Q: The most distinctive feature of this site is an arginine on the target, a PadR family transcription regulator from Halobacterium. Several loops of the binder, a nanobody, converge on it. Here are the two chains, each numbered sequentially from its first residue.
Target: MSGETQSYPELPVSPRAVLPAFQMLSAPQRDTFVAVLQLVDDGTPPSGMRVVSRVERLGQPSSQQTIYRALSELQEYGYLRQFDGEGRAQQYVPTRNGVAAFWSAREMEARAVLS
Starting nanobody: EVQLVESGGGVVQPGGSLRLSCAASGSTFSDYNFAWYRQAPGKQRELVALITVIGLSLSADSVKGRFTISRVNAKDTVYLQMNSLRPEDTALYYCYMVPDDVFSDEKYWGQGTLVTVSS

Predicted starting complex, target first:
């Protein structure tokens, strides 16, 4: 599709961020990050329970505990930033470095298919 | 020194509109995520809308379709356009700024601007 892939790989990477490559994430971690991206694309604030529900709709039988662990791990890695809330109102959004790592992985996969 | 200054609050009738502004100074504005929070009397502070460094914006379900957050990096300013206001939107509205970098402990709050929607 015309030209839209370059916006994310060209974002400045934070000099303090040290992220594992997206391909090195576990399957629950990758699915959880994708669920966050889908919620953000829909304009839906990614609360933890909405992320759980989105992963379940993707056909992934991950437990709620597994998904909350993945959210925590993605934050520790620098893929997600949370916005503070009182009670259970926390929201999880992708960082610039997380989005860049995701797009880099997609670009590498596309290149690997071409000879 | 980082400072956040909100403005634009006031008294409006139901169905009316207001635009809140949050002017940020003392930082590299484009490296921060922003949000608007509100706190009504006797209630917990709640997220209203957020906008990230990469331009992704989201609104809480209670205001979706009525409130829009935006940012103008050249002016170091975040806005909250509030349309179709209701009495339940009456609250003290706060600007919130946090770096995209998850390893930073920085969090900044504005002083708040009061919005009153009288029925």
């Amino acid at each position: 599709m015309s030209g839209e892939t370059q916006s994310y790989p060209e974002l400045p990477v934070s000099p303090r961020a040290v992220l594992p490559a997206f391909q090195m994430l576990s399957a629950p971690q990758r699915d959880t990050f994708v669920a966050v991206l889908q919620l953000v694309d829909d304009g839906t604030p990614p609360s933890g329970m909405r992320v759980v529900s989105r992963v379940e709709r993707l056909g992934q039988p991950s437990s709620q505990q597994t998904i909350y662990r993945a959210l925590s791990e993605l934050q520790e890695y620098g893929y997600l930033r949370q916005f503070d809330g009182e009670g259970r109102a926390q929201q999880y959004v992708p960082t610039r470095n997380g989005v860049a790592a995701f797009w880099s992985a997609r670009e590498m996969e596309a290149r690997a298919v071409l000879s | 020194e980082v400072q956040l200054v909100e403005s634009g609050g006031g008294v409006v009738q139901p169905g009316g509109s207001l635009r809140l502004s949050c002017a940020a100074s003392g930082s590299t504005f484009s490296d921060y995520n922003f949000a608007w929070y509100r706190q009504a009397p006797g209630k917990q502070r709640e997220l209203v809308a957020l906008i990230t460094v990469i331009g992704l914006s989201l609104s809480a379900d209670s205001v979706k379709g009525r409130f829009t957050i935006s940012r103008v990096n050249a002016k170091d300013t975040v806005y909250l356009q509030m349309n179709s206001l209701r009495p339940e939107d009456t609250a003290l509205y706060y600007c919130y700024m946090v770096p995209d970098d998850v390893f930073s402990d920085e969090k900044y709050w504005g002083q708040g601007t009061l919005v009153t929607v009288s029925s």
Which arginine is it, and what surrounds it?

A: It is the target's R96. In the starting model, the binder's D31 forms a salt bridge with it, S30 hydrogen-bonds to it through its backbone, and V53, I54 and D100 pack against it. Nearby, the binder's A35, L50, Y96 and V98 cover the target's F83, while L56 and L58 reach V40. Both the structures and the verdicts on binding here are computed; no experiment stands behind them.

Q: The starting design is the first reference. Take S59T, in CDR2. S59 only grazes the target's P45. What does the extra methyl group do?

A: The candidate comes out far behind in the prediction, and the reference stays. The model no longer settles on a reliable placement, so there are no new contacts to read. So slight a contact doesn't explain so large a drop.

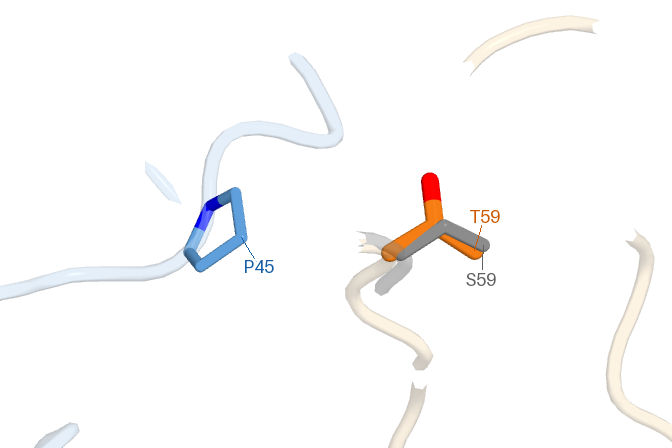
S59T laid onto the reference pose, with the old side chain gray, the new one orange and the target's P45 blue. Dashes in these pictures mark polar contacts in a single prediction; the text counts only contacts that most of the models share.

Q: Next, I54V in CDR2 with D100E in CDR3. I54 packs on the target's R96 and V99; D100 packs on T95 and R96, and its side chain hydrogen-bonds to the backbone of R96. How does the pair fare?

A: It is strongly disfavored by the calculation, so neither mutation is kept. The binding pose becomes uncertain. Glutamate keeps the charge of D100 but is longer, which may not suit a close contact; still, the pair can't show which mutation does the harm.

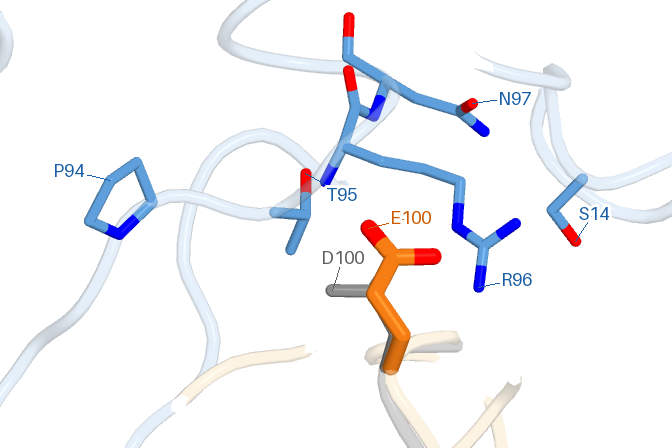
D100E laid onto the reference pose, with the target's S14, P94, T95, R96 and N97.

Q: Now V53K in CDR2 and F103S in CDR3. V53 packs on the target's R96. F103 packs on A17 and hydrogen-bonds to R16 through its backbone. What changes?

A: Predicted affinity decreases sharply, and the reference is unchanged. No dependable interface is modelled. A lysine at 53 would bring positive charge toward the positive R96, a plausible problem, but F103S also removes an aromatic ring, and the two effects are not separated.

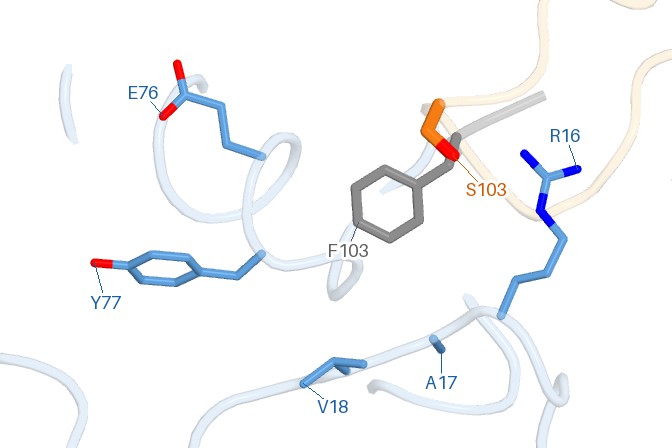
F103S laid onto the reference pose, with the target's R16, A17, V18, E76 and Y77.

Q: What about D31G alone? D31, in CDR1, holds the salt bridge with the target's R96.

A: The candidate is predicted to bind much worse, and D31 stays. The model loses its confidence in how the chains fit together. Glycine has no charge to offer R96, so the missing salt bridge is the likely reason.

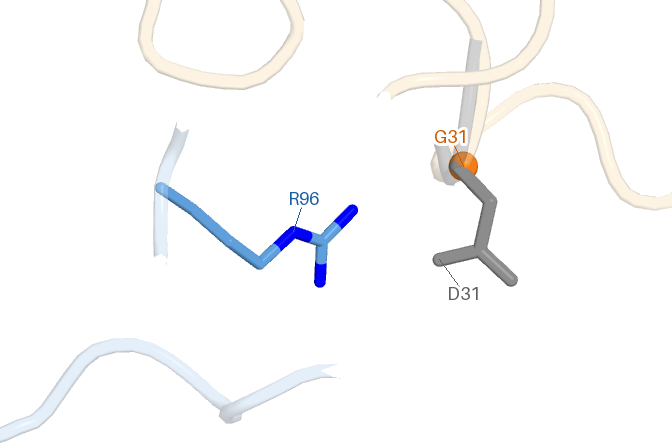
D31G laid onto the reference pose, with the target's R96.

Q: K107E reverses a charge in CDR3. K107 has no lasting contact with the target in the reference. Does the reversal matter?

A: It is predicted to destabilize the complex severely, so the lysine stays. The placement can't be trusted in detail. The target's acidic D84 lies nearby, and repulsion between two negative charges is a possible cause, though the reference shows no contact that would prove it.

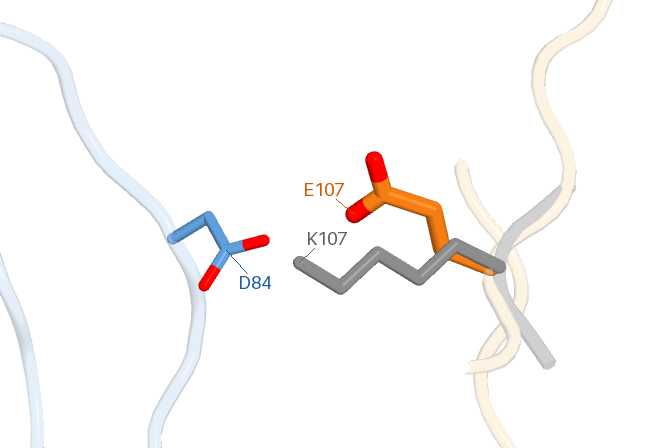
K107E laid onto the reference pose, with the target's D84.

Q: Then S30Y in CDR1 with T52K in CDR2. S30 makes a backbone hydrogen bond to the target's R96, and T52 packs on V93. What is the verdict?

A: This candidate falls far behind in the prediction, and the reference holds. Again the model finds no pose it can stand behind. T52K sets a long, charged side chain where a small one met the hydrophobic V93, a likely mismatch, but S30Y adds bulk as well and the blame can't be divided.

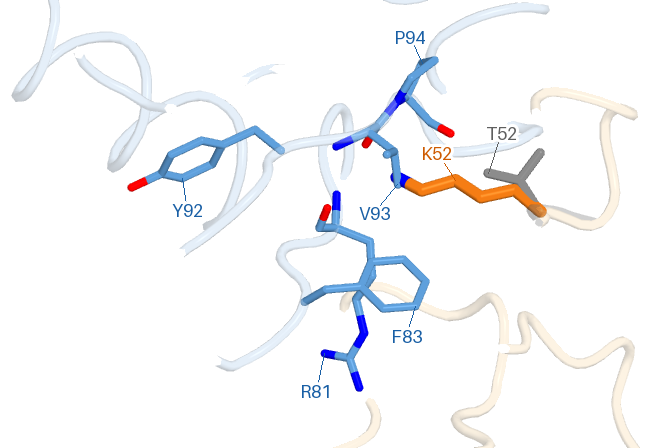
T52K laid onto the reference pose, with the target's R81, F83, Y92, V93 and P94.

Q: Consider two tyrosines, L58Y in CDR2 and D100Y in CDR3. L58 packs on the target's V40, G43, P45 and P46. D100 packs on T95 and R96 and hydrogen-bonds to the backbone of R96 through its side chain. Do the rings help?

A: The calculation disfavors them heavily, and neither is carried forward. The docking turns unreliable. D100Y gives up a negative charge beside R96, which may contribute, but L58Y changes at the same time.

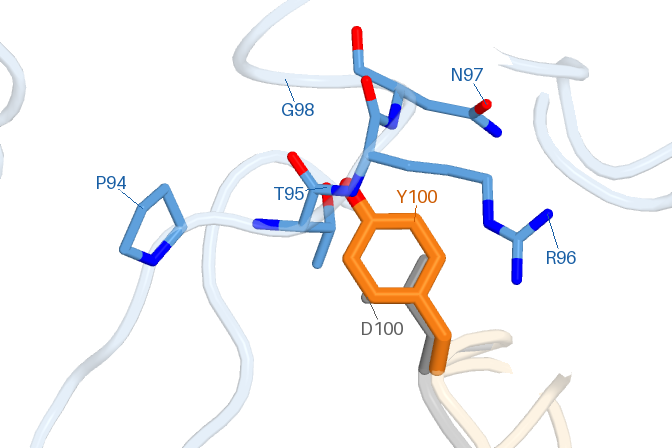
D100Y laid onto the reference pose, with the target's P94, T95, R96, N97 and G98.

Q: D101E, also in CDR3, keeps the charge and lengthens the side chain. D101 makes only marginal contact with the target's S14 and R81. What happens?

A: Predicted affinity decreases by a wide margin, so D101 remains. No trustworthy interface emerges. The contacts give no clear reason; all that differs is the added length.

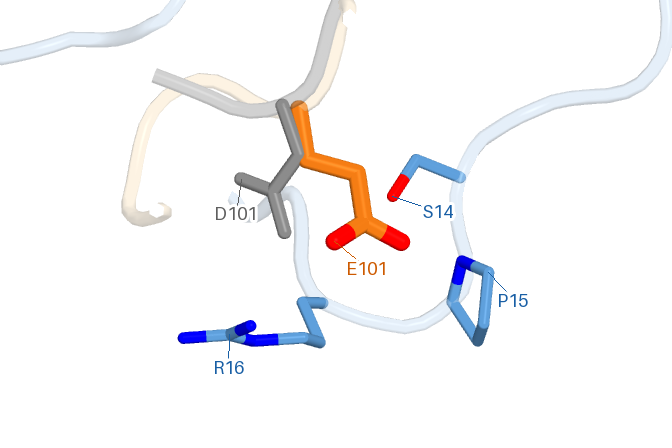
D101E laid onto the reference pose, with the target's S14, P15 and R16.

Q: In CDR2, try T52R with I54L. T52 packs on the target's V93, and I54 on R96 and V99. How does this candidate do?

A: It is predicted to bind far worse, and the reference stands. The modelled complex is no longer well defined. Arginine at 52 is large and charged for a spot against V93, a likely difficulty, but I54L reshapes a neighboring contact, so the cause remains shared.

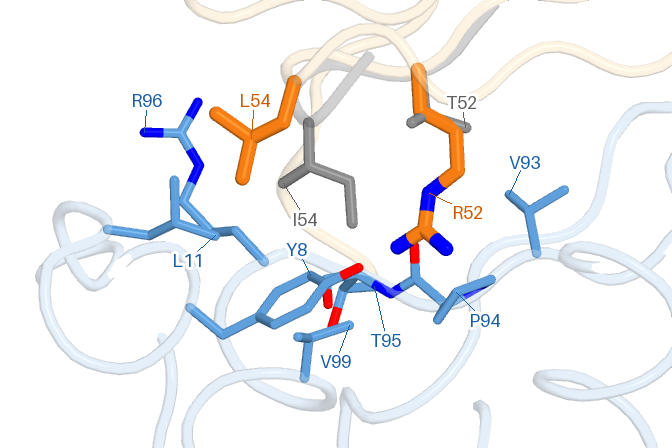
T52R and I54L laid onto the reference pose, with the target's Y8, L11, V93, P94, T95, R96 and V99.

Q: Next, S59L in CDR2 and K107Y in CDR3. S59 makes a faint contact with the target's P45, and K107 makes no steady one. What does the prediction say?

A: It says the complex is strongly destabilized, and both original residues stay. The pose is left unresolved. K107Y removes a positive charge near the acidic D84, which may matter, but S59L adds bulk too, and the pair doesn't tell them apart.

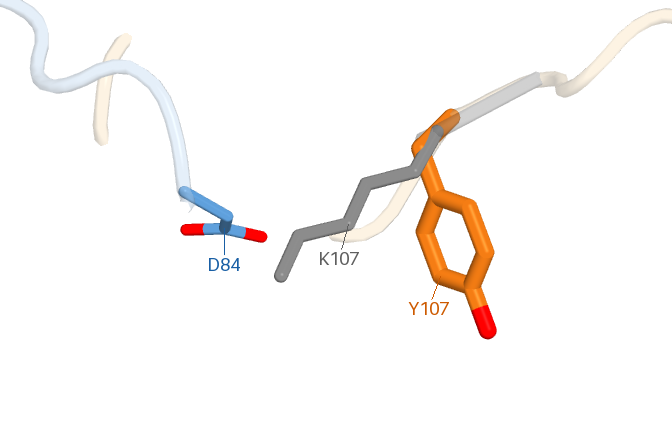
K107Y laid onto the reference pose, with the target's D84.

Q: A35L enlarges a CDR1 side chain that packs on the target's F83. Is more hydrophobic surface useful there?

A: Not by this calculation, which strongly disfavors the candidate; A35 stays. Confidence in the pose is lost. Leucine is considerably bulkier than alanine, so crowding against F83 is the likely reason.

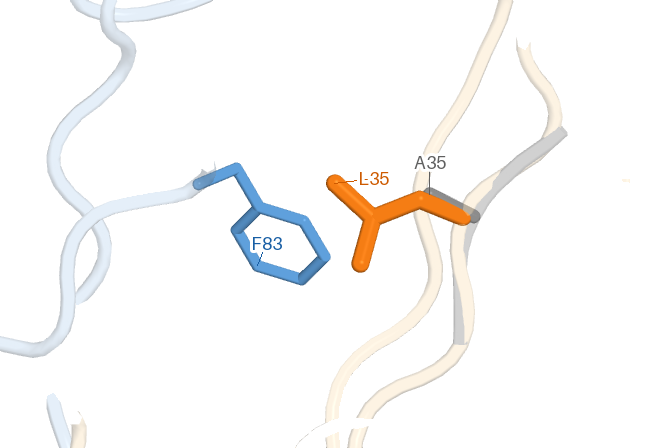
A35L laid onto the reference pose, with the target's F83.

Q: Now I54V by itself. I54 packs on the target's R96 and V99. What does trimming it do?

A: The candidate comes out far behind, and isoleucine is retained. Here the contacts can be read: V54 still packs on R96 but loses V99, and the pose shifts. Elsewhere, L56 no longer packs on P94, nor D100 on R96. Valine is smaller, which probably explains the lost reach to V99.

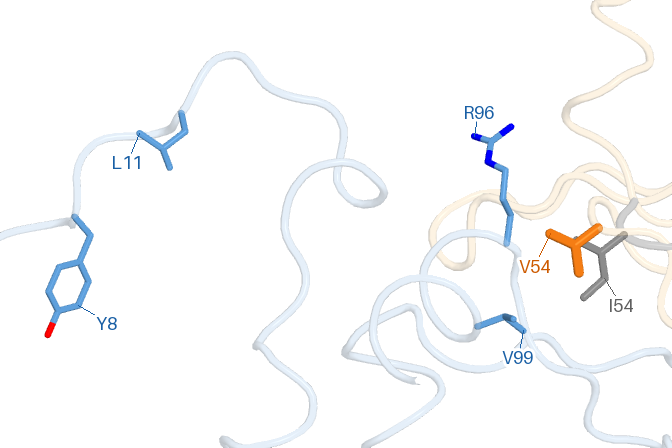
I54V, with the target's Y8, L11, R96 and V99.

Q: V102T swaps a hydrophobic CDR3 side chain for a polar one of similar size. V102 packs on the target's G78 and R81. What is the effect?

A: The candidate is favored by the calculation and becomes the new reference. T102 packs on the same two residues. Since size and contacts hardly change, the added polarity beside the charged R81 is the likeliest source of the gain.

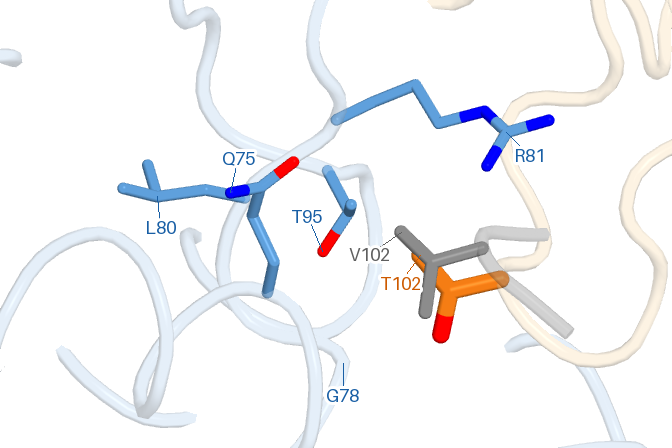
V102T, with the target's Q75, G78, L80, R81 and T95.

Q: With T102 in place, try I54Q in CDR2 and F103M in CDR3. I54 packs on the target's R96 and V99, F103 on R16 and A17. Does the pair hold up?

A: No, it is predicted to bind much worse, and the T102 reference stays. The model can't place the chains reliably. Glutamine puts a polar group where I54 met the hydrophobic V99, a plausible fault, though F103M also trades away an aromatic ring.

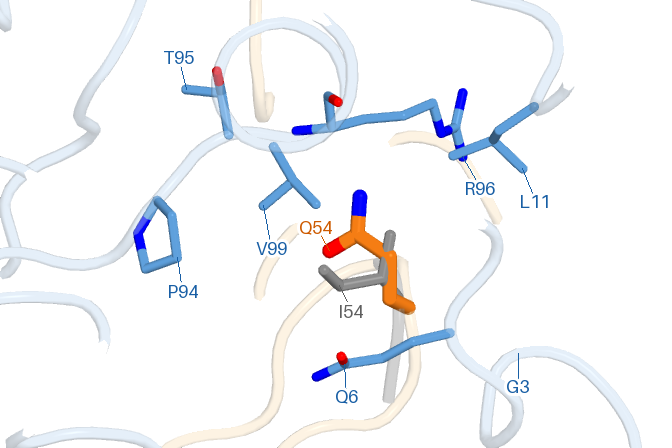
I54Q laid onto the reference pose, with the target's G3, Q6, L11, P94, T95, R96 and V99.

Q: G55D in CDR2 comes with D100T in CDR3. G55 has no steady contact; D100 packs on the target's T95 and R96 and hydrogen-bonds to the backbone of R96 through its side chain. What follows?

A: Predicted affinity drops steeply, and neither mutation is kept. The pose is again in doubt. D100T removes a negative charge beside R96, a possible cause, but G55D could be responsible as well.

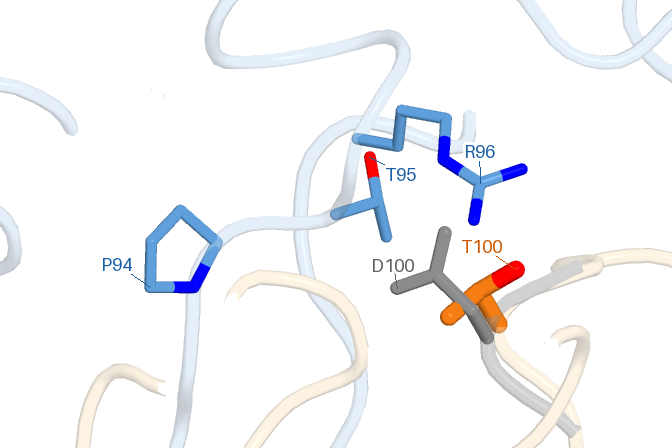
D100T laid onto the reference pose, with the target's P94, T95 and R96.

Q: V98Q puts a polar side chain in CDR3, where V98 packs on the target's R81 and F83. Does it pay?

A: Yes, it is predicted to bind better, and Q98 joins T102 in the reference. Q98 keeps both packing contacts, and its side chain adds a hydrogen bond to the backbone of the target's Q82, the likely reason for the gain. S104 also gains a backbone hydrogen bond to R81.

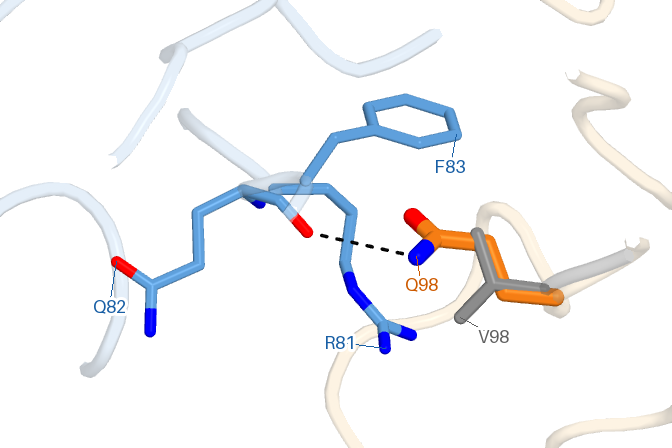
V98Q, with the target's R81, Q82 and F83.

Q: On that reference, L58T in CDR2 is paired with S104D in CDR3. L58 packs on the target's V40, G43, P45 and P46; S104 hydrogen-bonds to R81 through its backbone. How do they do together?

A: The pair is predicted to stabilize the complex, and both mutations enter the reference. T58 packs on V40, G43, T44 and P46, and D104 keeps the backbone bond. F103 now packs on R16, and D105 forms a salt bridge with R81. In exchange, L56 loses P94, and K64 loses its hydrogen bond to the backbone of G43. More negative charge near R81 may help, but the gain belongs to the pair.

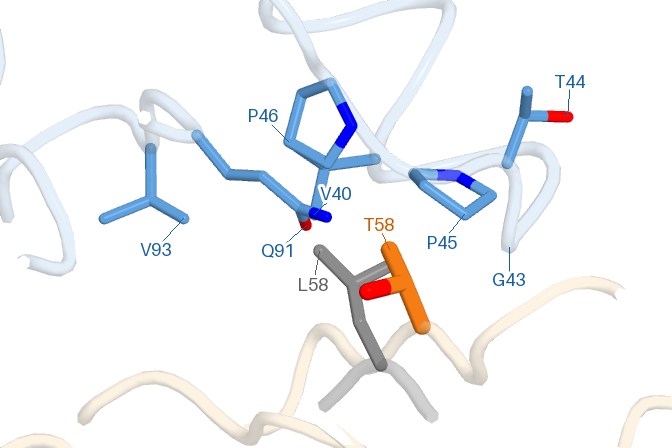
L58T, with the target's V40, G43, T44, P45, P46, Q91 and V93.

Q: T102I makes position 102 hydrophobic again, and larger. T102 packs on the target's G78 and R81. What results?

A: The candidate comes out behind, so T102 stays. I102 keeps those contacts and adds E76, while T58 reaches P45, and Y96 packs on G85 and hydrogen-bonds to D84. But Y37 loses its hydrogen bond to the backbone of D84, and D105 its salt bridge with R81. Those polar losses probably outweigh the added packing.

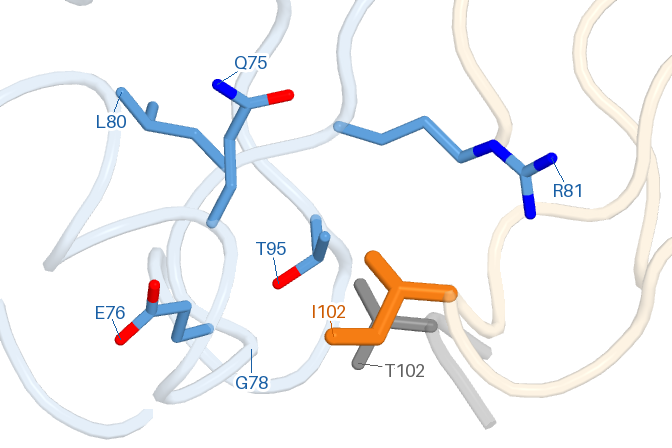
T102I, with the target's Q75, E76, G78, L80, R81 and T95.

Q: Which design is best overall, then?

A: The one carrying L58T, V98Q, V102T and S104D, predicted to bind far better than the starting nanobody.
Best design: EVQLVESGGGVVQPGGSLRLSCAASGSTFSDYNFAWYRQAPGKQRELVALITVIGLSTSADSVKGRFTISRVNAKDTVYLQMNSLRPEDTALYYCYMQPDDTFDDEKYWGQGTLVTVSS

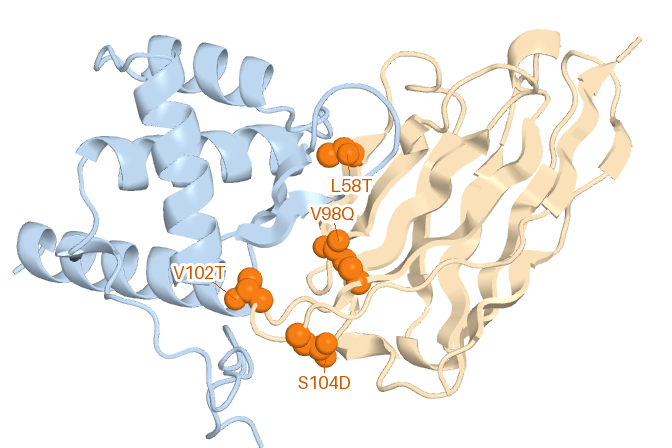
The whole final complex, target pale blue and binder pale orange, with the side chains that differ from the start as orange spheres.

Q: What does this target want from a binder?

A: Around the target's R96, the predictions favor an acidic side chain at 31, where glycine fails alone. They also favor keeping D100, though every replacement there came with a second mutation. Isoleucine suits 54, reaching V99; valine alone falls short.

Against F83, they favor a small residue at 35 and glutamine at 98, which also bonds to the backbone of Q82. Beside R81, threonine at 102 is preferred to valine or isoleucine. T58 and D104 are favored as a pair, their separate worth unknown.

Lysine at 107 is best kept: in the final model it forms a salt bridge with D84, and glutamate there is strongly disfavored. What to avoid is extra bulk at 35, lost charge at 31 and, more tentatively, long charged side chains at 52, facing V93. S59 and D101 are also best left alone, since even small changes there are heavily disfavored for reasons the contacts don't reveal.